# Shaping a minibinder for ribosomal protein bL9

The surface this binder covers is a mostly helical patch near the N-terminus of bL9, a large ribosomal subunit protein from Bacillota. It mixes aromatic rings with polar side chains and accessible backbone, and a 93-residue minibinder meets it with its second and third helices.

The target sequence: MKVILLQDVKGQGKKGDVVNVSDGYARNFLFPKNLAVEATGGNMKTLEQQNKAREQKQQEELQKSKELAAKIEKLTVELKAKAGEGGRLFGSVTSKDISELVNKKHGIKLDKKKIVLPDPIRELGVKYLEVKIQPGVVAKLKVHVMEE

The starting binder: SRSVNREAERILRAEIEKLKDEPGVEGPPREMLETIAEKARNNEATLDEMIADAEDVLGVIQTQAPDLDPEAKRHLERAVRRILRRLRRLRRQ

The predicted pose of the binder on its target:
């Protein structure tokens, strides 16, 4: 019989797949475990509607992420810090400091964990940081650390 | 009948119990046998349906459980074949 998988089933397929299985496998394993439903005309239509809605939501989220990336790439995050001879900061600039400043000065709520900064900034100058907004969407953030 | 179904459940449960001590027999074939036994207990299946479903378990062991250890596979197949023999004997009575 044809069944629609409600979740990933090893050896059969992924959530949402329509697969052919033996009647006994469906009735004695898949259905009792809520792993699948019979592929009736009604269930097939419901699956199609859910897939279309999911795809639309994913496209909307992707578009919002791309718009956020474009906004981030237009920014310059300006910080003033005390530095010694040779331009080395007395302190450091962390991803938390950058995240807070982006929110405060530019109204963009940016999670500090999405900013790729393996070591805090300890020198004056311009740096471009990678921001991983979502899988497949990355922006470059310009940070300018200036002497006070 | 209810008495036929009670004997069918007993046959299924006896073989399932023997499997509990064997490593690697967890998975769809064992779960299918447990479901067939529960249907027998609840009078939700005929003897002919139980035999057909047990035959499907044998097919699943060979085609839809590729990750089974060869020894576990042999234990499961032996258990299912014993169940089928006893259920078919019960049907002839």
């Amino acid at each position: 019989m044809k069944v629609i998988l409600l979740q990933d089933v090893k050896g059969q397929g992924k959530k949402g797949d329509v697969v052919n299985v033996s009647d006994g496998y469906a009735r004695n394993f898949l259905f009792p475990k809520n792993l699948a439903v019979e592929a009736t005309g009604g269930n097939m239509k419901t699956l199609e509607q859910q897939n279309k809605a999911r795809e639309q939501k994913q496209q909307e989220e992707l578009q919002k992420s791309k718009e956020l990336a474009a906004k981030i790439e237009k920014l310059t995050v300006e910080l003033k810090a005390k530095a010694g001879e040779g331009g080395r900061l007395f302190g450091s600039v962390t991803s938390k400091d950058i995240s807070e400043l982006v929110n405060k000065k530019h109204g963009i709520k940016l999670d500090k964990k999405k900013i790729v900064l393996p070591d805090p900034i300890r020198e004056l100058g311009v740096k471009y940081l990678e921001v991983k907004i979502q899988p497949g969407v990355v922006a470059k953030l310009k940070v300018h650390v200036m002497e006070e | 009948s209810r008495s036929v179904n009670r004997e069918a459940e007993r046959i299924l449960r006896a073989e399932i119990e023997k499997l509990k001590d064997e490593p690697g027999v967890e998975g769809p074939p064992r779960e299918m046998l447990e479901t067939i036994a529960e249907k027998a207990r609840n009078n939700e299946a005929t003897l002919d349906e139980m035999i057909a479903d047990a035959e499907d378990v044998l097919g699943v062991i060979q085609t839809q459980a590729p990750d089974l250890d060869p020894e576990a596979k042999r234990h499961l197949e032996r258990a299912v074949r014993r169940i089928l023999r006893r259920l078919r004997r019960l049907r002839r009575q």

Every structure and binding effect here comes from computer prediction, with nothing measured. Each variant makes one or two swaps in the reference, meaning the best design so far, and is compared with it. Swaps always refer to binder residues.

## 1. P28→R + K39→R

P28→R + K39→R, applied to the starting design, yields a looser predicted binder. In the reference, both positions sit on helix 2, where P28 rests against the target's F29 and K39 hydrogen-bonds to the target's N28. The variant has no reliable placement, so its new contacts are unknown. Trading a compact ring for a long, charged chain may suit F29 poorly, but the two swaps cannot be judged separately.

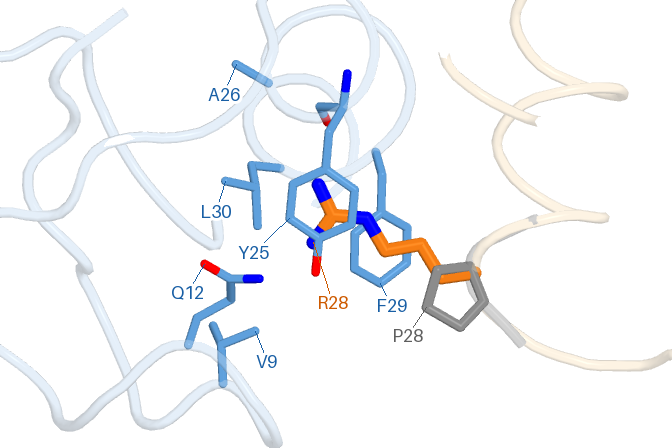
P28→R near the target's Y25 and F29, overlaid on the earlier pose, with the old side chain gray, the new one orange and target residues blue. Each close-up shows one of several predicted models, with close polar atoms joined by dashes; some don't hold up in repeat predictions, and the text doesn't count them.

## 2. E31→L + K39→H

The E31→L + K39→H variant is predicted to bind worse. The binder's E31, on helix 2, lies against the target's F29 and K33 and forms a salt bridge with that lysine. Leucine gives up the charge, while histidine may be too short to reach the target's N28 as lysine does. The model cannot settle on a complex, leaving both explanations open.

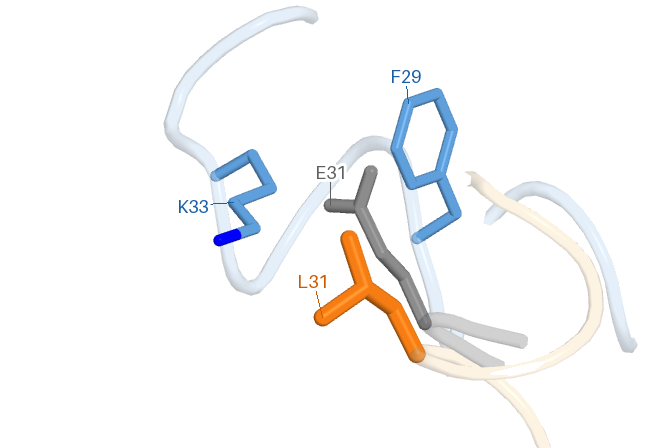
E31→L beside the target's F29 and K33.

## 3. E31→L + V60→Y

In terms of predicted binding, E31→L + V60→Y is a step backward. The binder's V60, on helix 3, touches the target's Y25, and a much larger tyrosine could crowd that spot. The docking is again uncertain. Leucine at 31 now appears in two variants predicted to be weaker, which casts suspicion on it without isolating it.

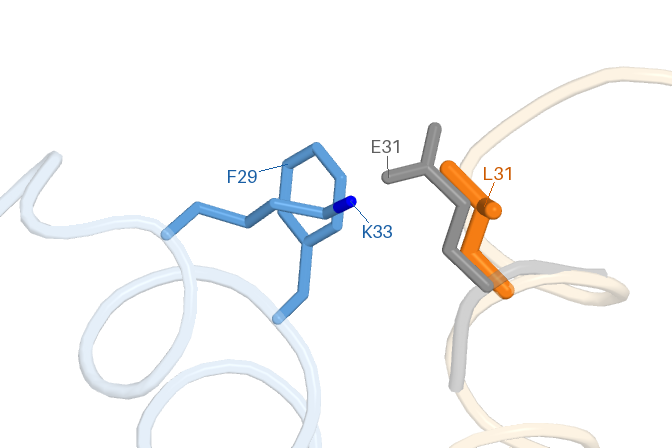
E31→L in this variant, with the target's F29 and K33.

## 4. K39→D + D56→A

It seems from the model that K39→D + D56→A is unfavorable to binding. The binder's D56, on helix 3, sits against the target's G24 and hydrogen-bonds to its backbone, a bond that an alanine side chain cannot make. Aspartate at 39 also replaces a long hydrogen-bond donor with a short acceptor. Two polar links may go at once, though no dependable structure emerges to confirm it.

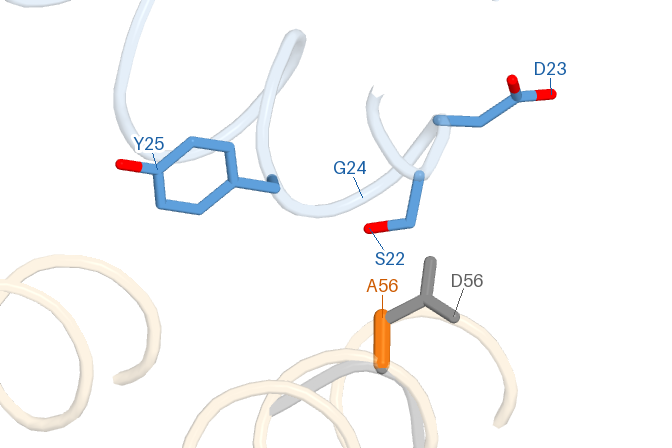
D56→A overlaid on the earlier pose, by target residues S22 to Y25.

## 5. E31→Y + V60→T

The way I read the prediction, E31→Y + V60→T is a gain for binding. The binder's Y31 loses the salt bridge but keeps contact with the target's F29 and K33, and extends to its N28 and P32. A broad aromatic ring plausibly covers this patch better than glutamate or leucine can. Threonine at 60, about the size of valine, still meets the target's Y25, and the binder's M32 picks up the target's G24.

The credit belongs to the pair, and both swaps carry forward into the new reference.

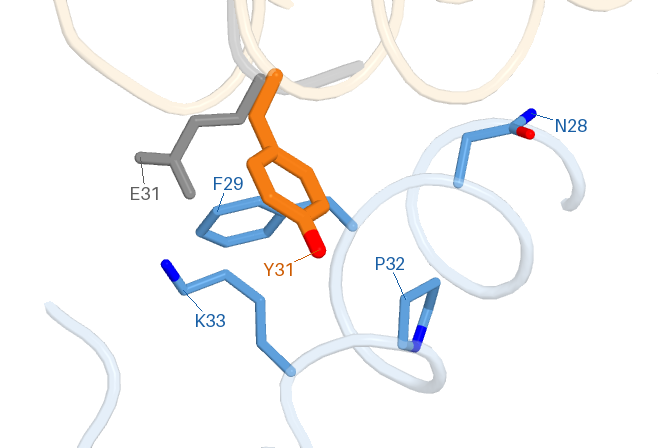
E31→Y among the target's N28, F29, P32 and K33.

## 6. M32→K + D56→S

For M32→K + D56→S, the computed consequence is a large loss of binding. In the reference, M32 on helix 2 nestles against the target's G24, Y25 and N28, while the binder's D56 touches the target's S22 and G24 and keeps its backbone bond. Lysine may bury a charge where methionine is neutral, and serine may fall short of the backbone. The variant finds no convincing position on the target.

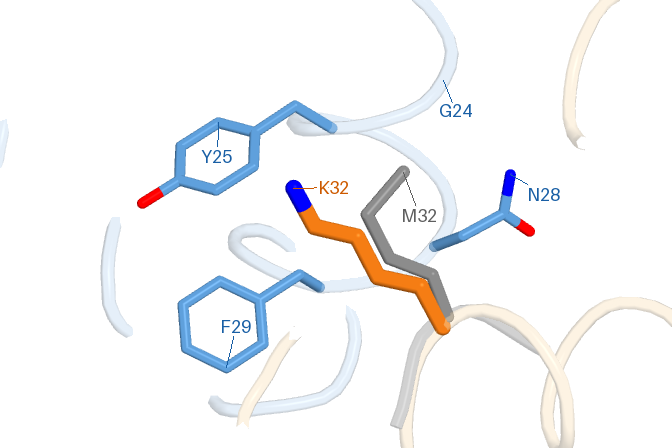
M32→K overlaid on the earlier pose, near the target's G24, Y25 and N28.

## 7. D56→P + Q64→A

D56→P + Q64→A yields a far looser binder in the prediction. Proline cannot reproduce the aspartate's bond to the target's G24, and it tends to distort a helix. The binder's Q64, also on helix 3, only grazes the target's Y25. That makes proline the likelier cause, although the complex is too uncertain to check.

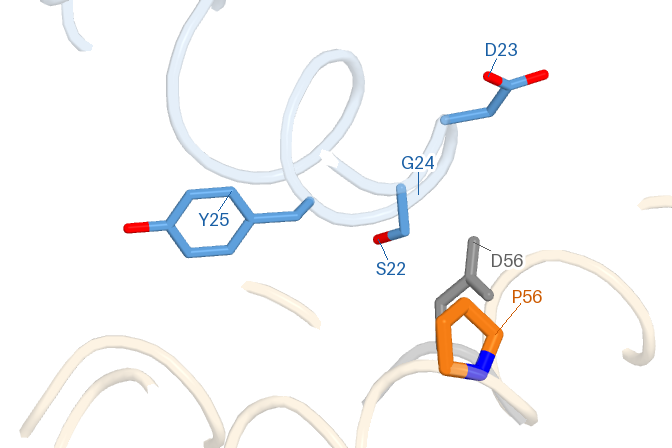
D56→P overlaid on the earlier pose, next to the target's S22 and G24.

## 8. P28→G

The P28→G variant is expected to bind much worse. With only one swap, the loss can be assigned to this position. Glycine removes the ring that leans on the target's F29 and makes the binder's backbone more flexible. Either effect could explain why the model no longer docks it with confidence.

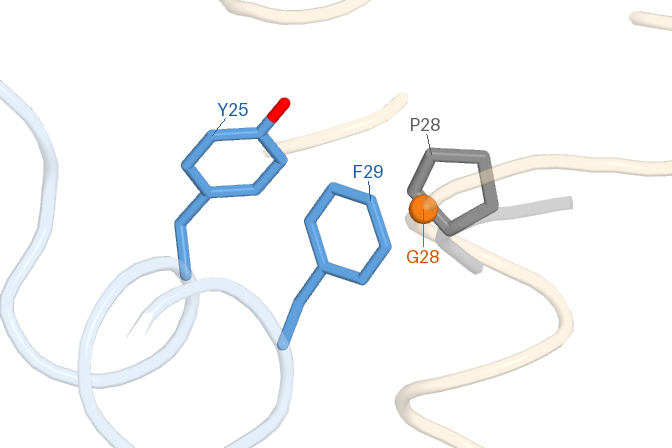
P28→G opposite the target's Y25 and F29.

## 9. M32→Y + D67→E

For modelled binding, M32→Y + D67→E is a long step backward. Methionine can bend to fit against the target's G24, Y25 and N28, whereas a rigid tyrosine ring may not. The binder's D67, on helix 3, merely brushes the target's K10, and glutamate preserves its charge. I suspect the tyrosine, but there is no trustworthy pose to inspect.

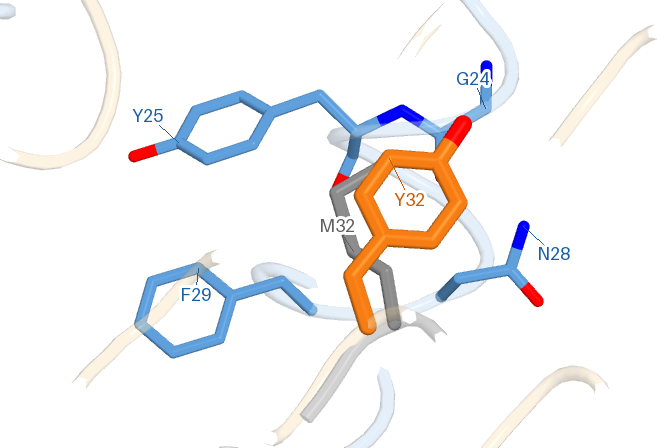
M32→Y with the target's G24, Y25, N28 and F29.

## 10. M32→D + I36→Q

M32→D + I36→Q appears strongly unfavorable to predicted binding. Both swaps turn nonpolar side chains on helix 2 into polar ones, and the binding mode becomes unclear. The binder's I36 has only a faint contact with the target's N28, while its M32 lies in the middle of the interface. A short, charged aspartate would likely fill that central space poorly.

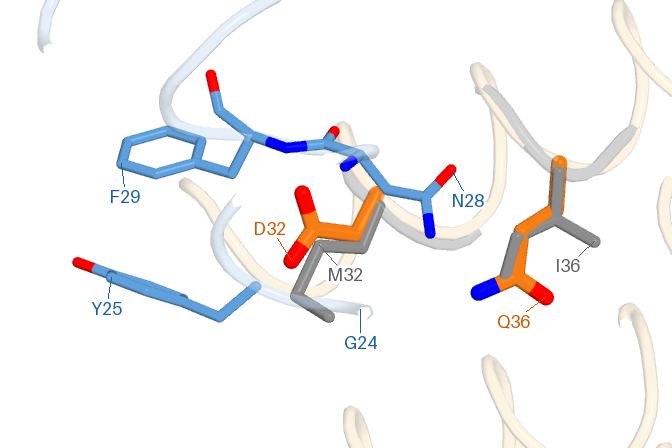
M32→D + I36→Q overlaid on the earlier pose, facing the target's G24, Y25 and N28.

## 11. D56→N + Q64→E

As I read the model, D56→N + Q64→E is a heavy loss for binding. Asparagine keeps roughly the shape of aspartate but drops its charge, which may weaken the bond to the backbone of the target's G24. Glutamate at 64 meanwhile adds a charge near the target's Y25. With no firm placement, either could be responsible, though every variant that replaces the binder's D56 has fared worse in the predictions.

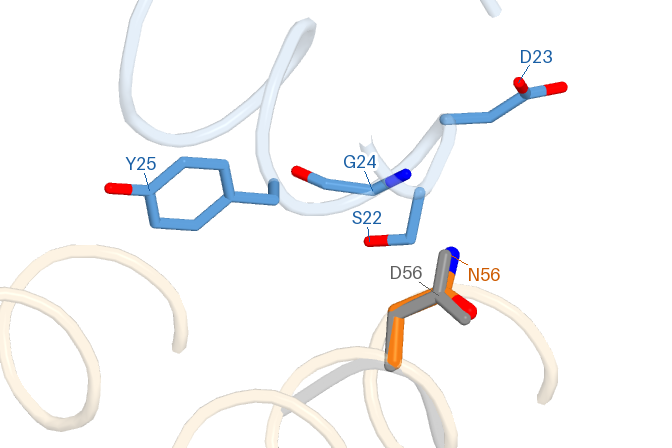
D56→N overlaid on the earlier pose, alongside target residues S22 to Y25.

## 12. Y31→M + I36→K

The predicted consequence of Y31→M + I36→K is a steep drop in binding. Methionine lacks the flat face that tyrosine spreads across the target's N28, F29, P32 and K33. Lysine at 36 brings positive charge toward an already basic patch. Both are plausible costs, and the poorly defined complex cannot distinguish them.

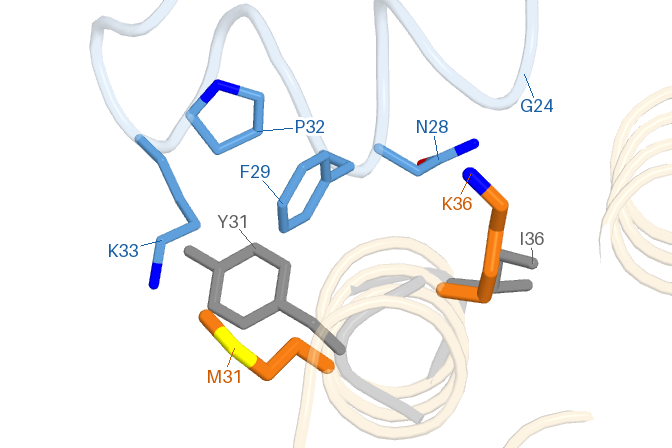
Y31→M + I36→K overlaid on the earlier pose, with the target's N28, F29, P32 and K33.

## 13. P28→E + D53→E

Applied to the reference, P28→E + D53→E yields a much looser modelled binder. Glutamate at 28 replaces the proline's nonpolar contact with the target's F29. On helix 3, the binder's D53 hydrogen-bonds to the target's N28, and an extra carbon could misalign that bond. The prediction offers no credible arrangement for testing either idea.

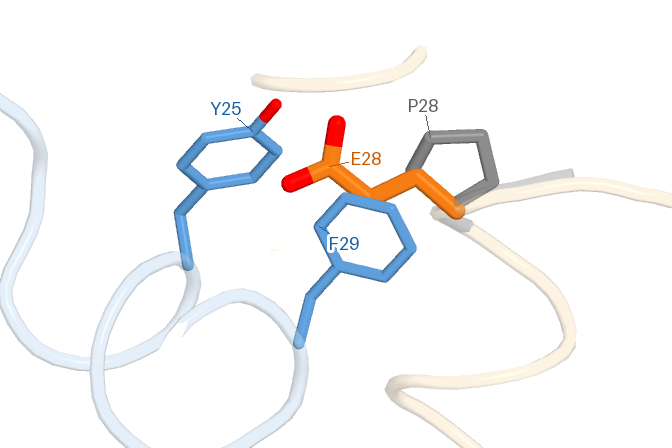
P28→E overlaid on the earlier pose, close to the target's Y25 and F29.

## 14. I36→L + D67→E

The I36→L + D67→E variant is expected to bind about as well as the reference. Leucine at 36 loses the faint touch on the target's N28, while the longer glutamate at 67 settles against the target's K10. These conservative swaps seem tolerated, but neither is kept. The result also adds to the suspicion that M32→Y caused the loss in variant 9, which shared D67→E.

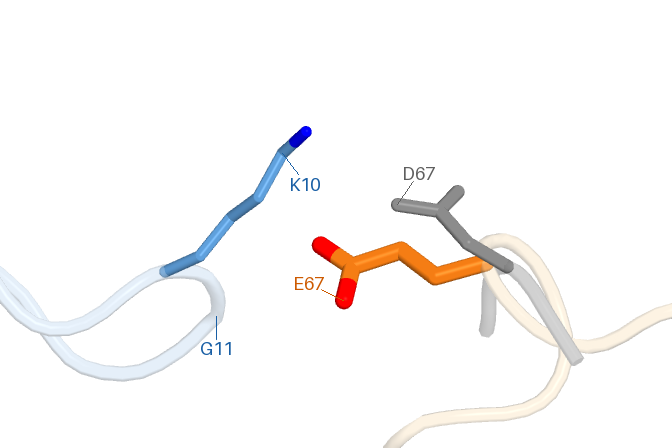
D67→E near the target's K10 and G11.

## 15. P28→D

In terms of computed binding, P28→D is a step down from the reference. The aspartate still touches the target's F29, and it adds both contact and a hydrogen bond with the target's Y25. Extra contacts need not mean a better design. Burying a charge against aromatic rings, or losing proline's rigidity, may cost more than the bond returns.

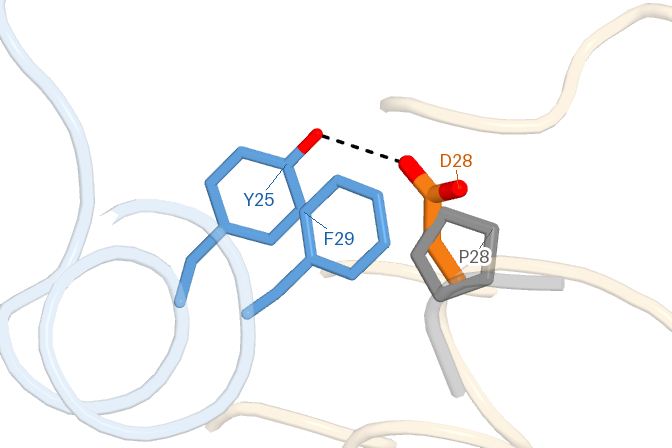
P28→D against the target's Y25 and F29.

## 16. P28→I + T35→Y

Going by the prediction, P28→I + T35→Y is very unfavorable to binding. Isoleucine keeps position 28 nonpolar but changes its shape. The binder's T35, on helix 2, fits against the target's N28 and hydrogen-bonds to its backbone, and tyrosine would carry that hydroxyl much farther out. The variant's placement is unresolved, so the loss cannot be pinned on either swap.

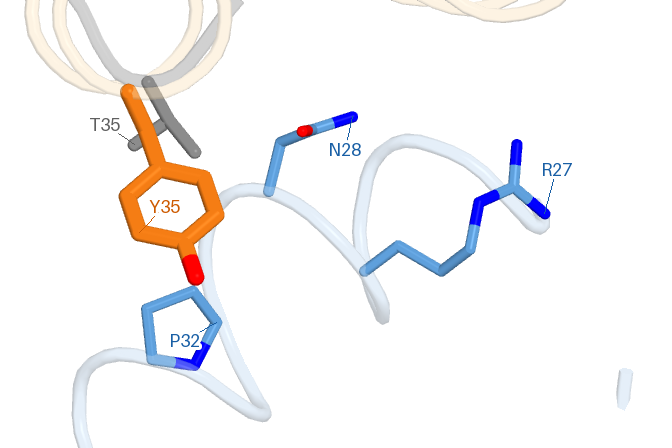
T35→Y by the target's R27, N28 and P32.

## 17. T63→D

The way I see it, T63→D is a predicted gain for binding. Neither the old threonine nor the new aspartate on helix 3 makes a lasting contact with the target, so contacts do not explain the result. Longer-range attraction to the target's basic residues is one possibility. The swap joins Y31 and T60 in the new reference.

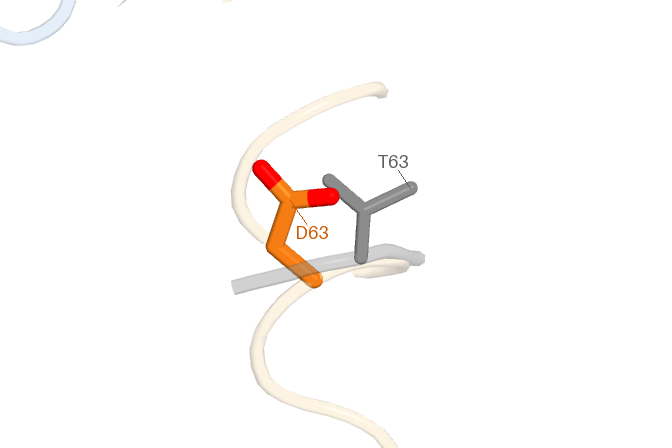
T63→D, with no target residue close enough to be drawn.

## 18. K39→R + D53→W

For K39→R + D53→W, the computed consequence is a gain in binding. Arginine keeps the hydrogen bond to the target's N28 and adds one to the backbone of the target's R27, as its branched tip allows. Tryptophan gives up the aspartate's bond to that same asparagine and instead lies across the target's G24, R27 and N28, where glycine's lack of a side chain likely leaves room. The binder's I36 also closes in on the target's N28.

Both swaps are kept, and neither can claim the gain alone. K39→R was also in variant 1, which hints that P28→R was the trouble there, though the surrounding residues differ.

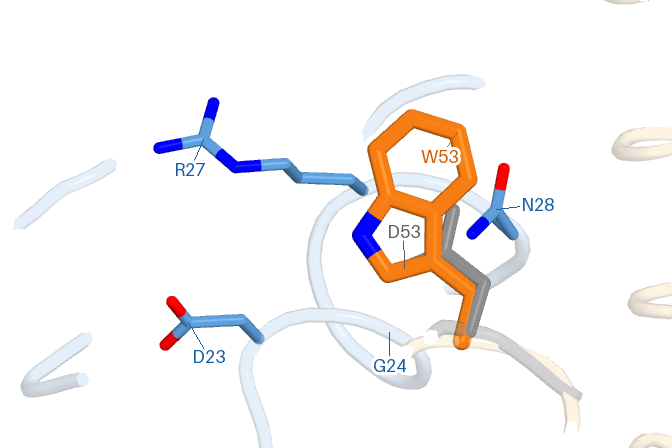
D53→W with the target's D23, G24, R27 and N28.

## What bL9 wants from a binder

The best design overall carries E31→Y + K39→R + D53→W + V60→T + T63→D. It is predicted to bind far better than the start, with a confidently modelled interface.

Its sequence: SRSVNREAERILRAEIEKLKDEPGVEGPPRYMLETIAERARNNEATLDEMIAWAEDVLGTIQDQAPDLDPEAKRHLERAVRRILRRLRRLRRQ

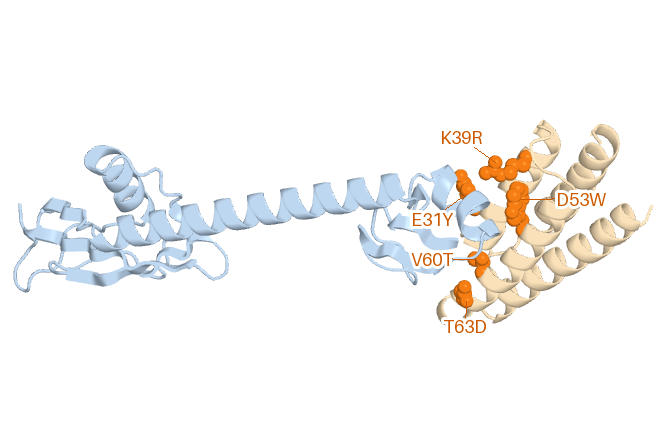
The whole final complex, with the target pale blue, the binder pale orange and side chains that differ from the start as orange spheres.

The predictions favor a binder that surrounds the target's N28 and covers the neighboring G24, Y25 and F29. On binder helix 2, that means proline at 28 against the target's F29, a broad aromatic at 31 reaching the target's P32 and K33, and flexible, nonpolar methionine at 32. Threonine at 35 and arginine at 39 supply hydrogen bonds to target backbone, with isoleucine at 36 adding nonpolar contact.

On binder helix 3, they favor a large ring at 53, aspartate at 56 for the backbone of the target's G24, and a small side chain at 60 beside the target's Y25. An acid at 67 suits the target's K10, with which D67 forms a salt bridge in the final model. Aspartate at 63 is predicted to help, for reasons that remain unclear.

The clearest thing to avoid is replacing the binder's P28, where even single swaps lower predicted binding. The predictions also discourage charge or rigid bulk at binder position 32, leucine or methionine at 31, a large ring at 35 or 60, shorter side chains at 39, and the loss of aspartate at 56, though these warnings all rest on paired swaps.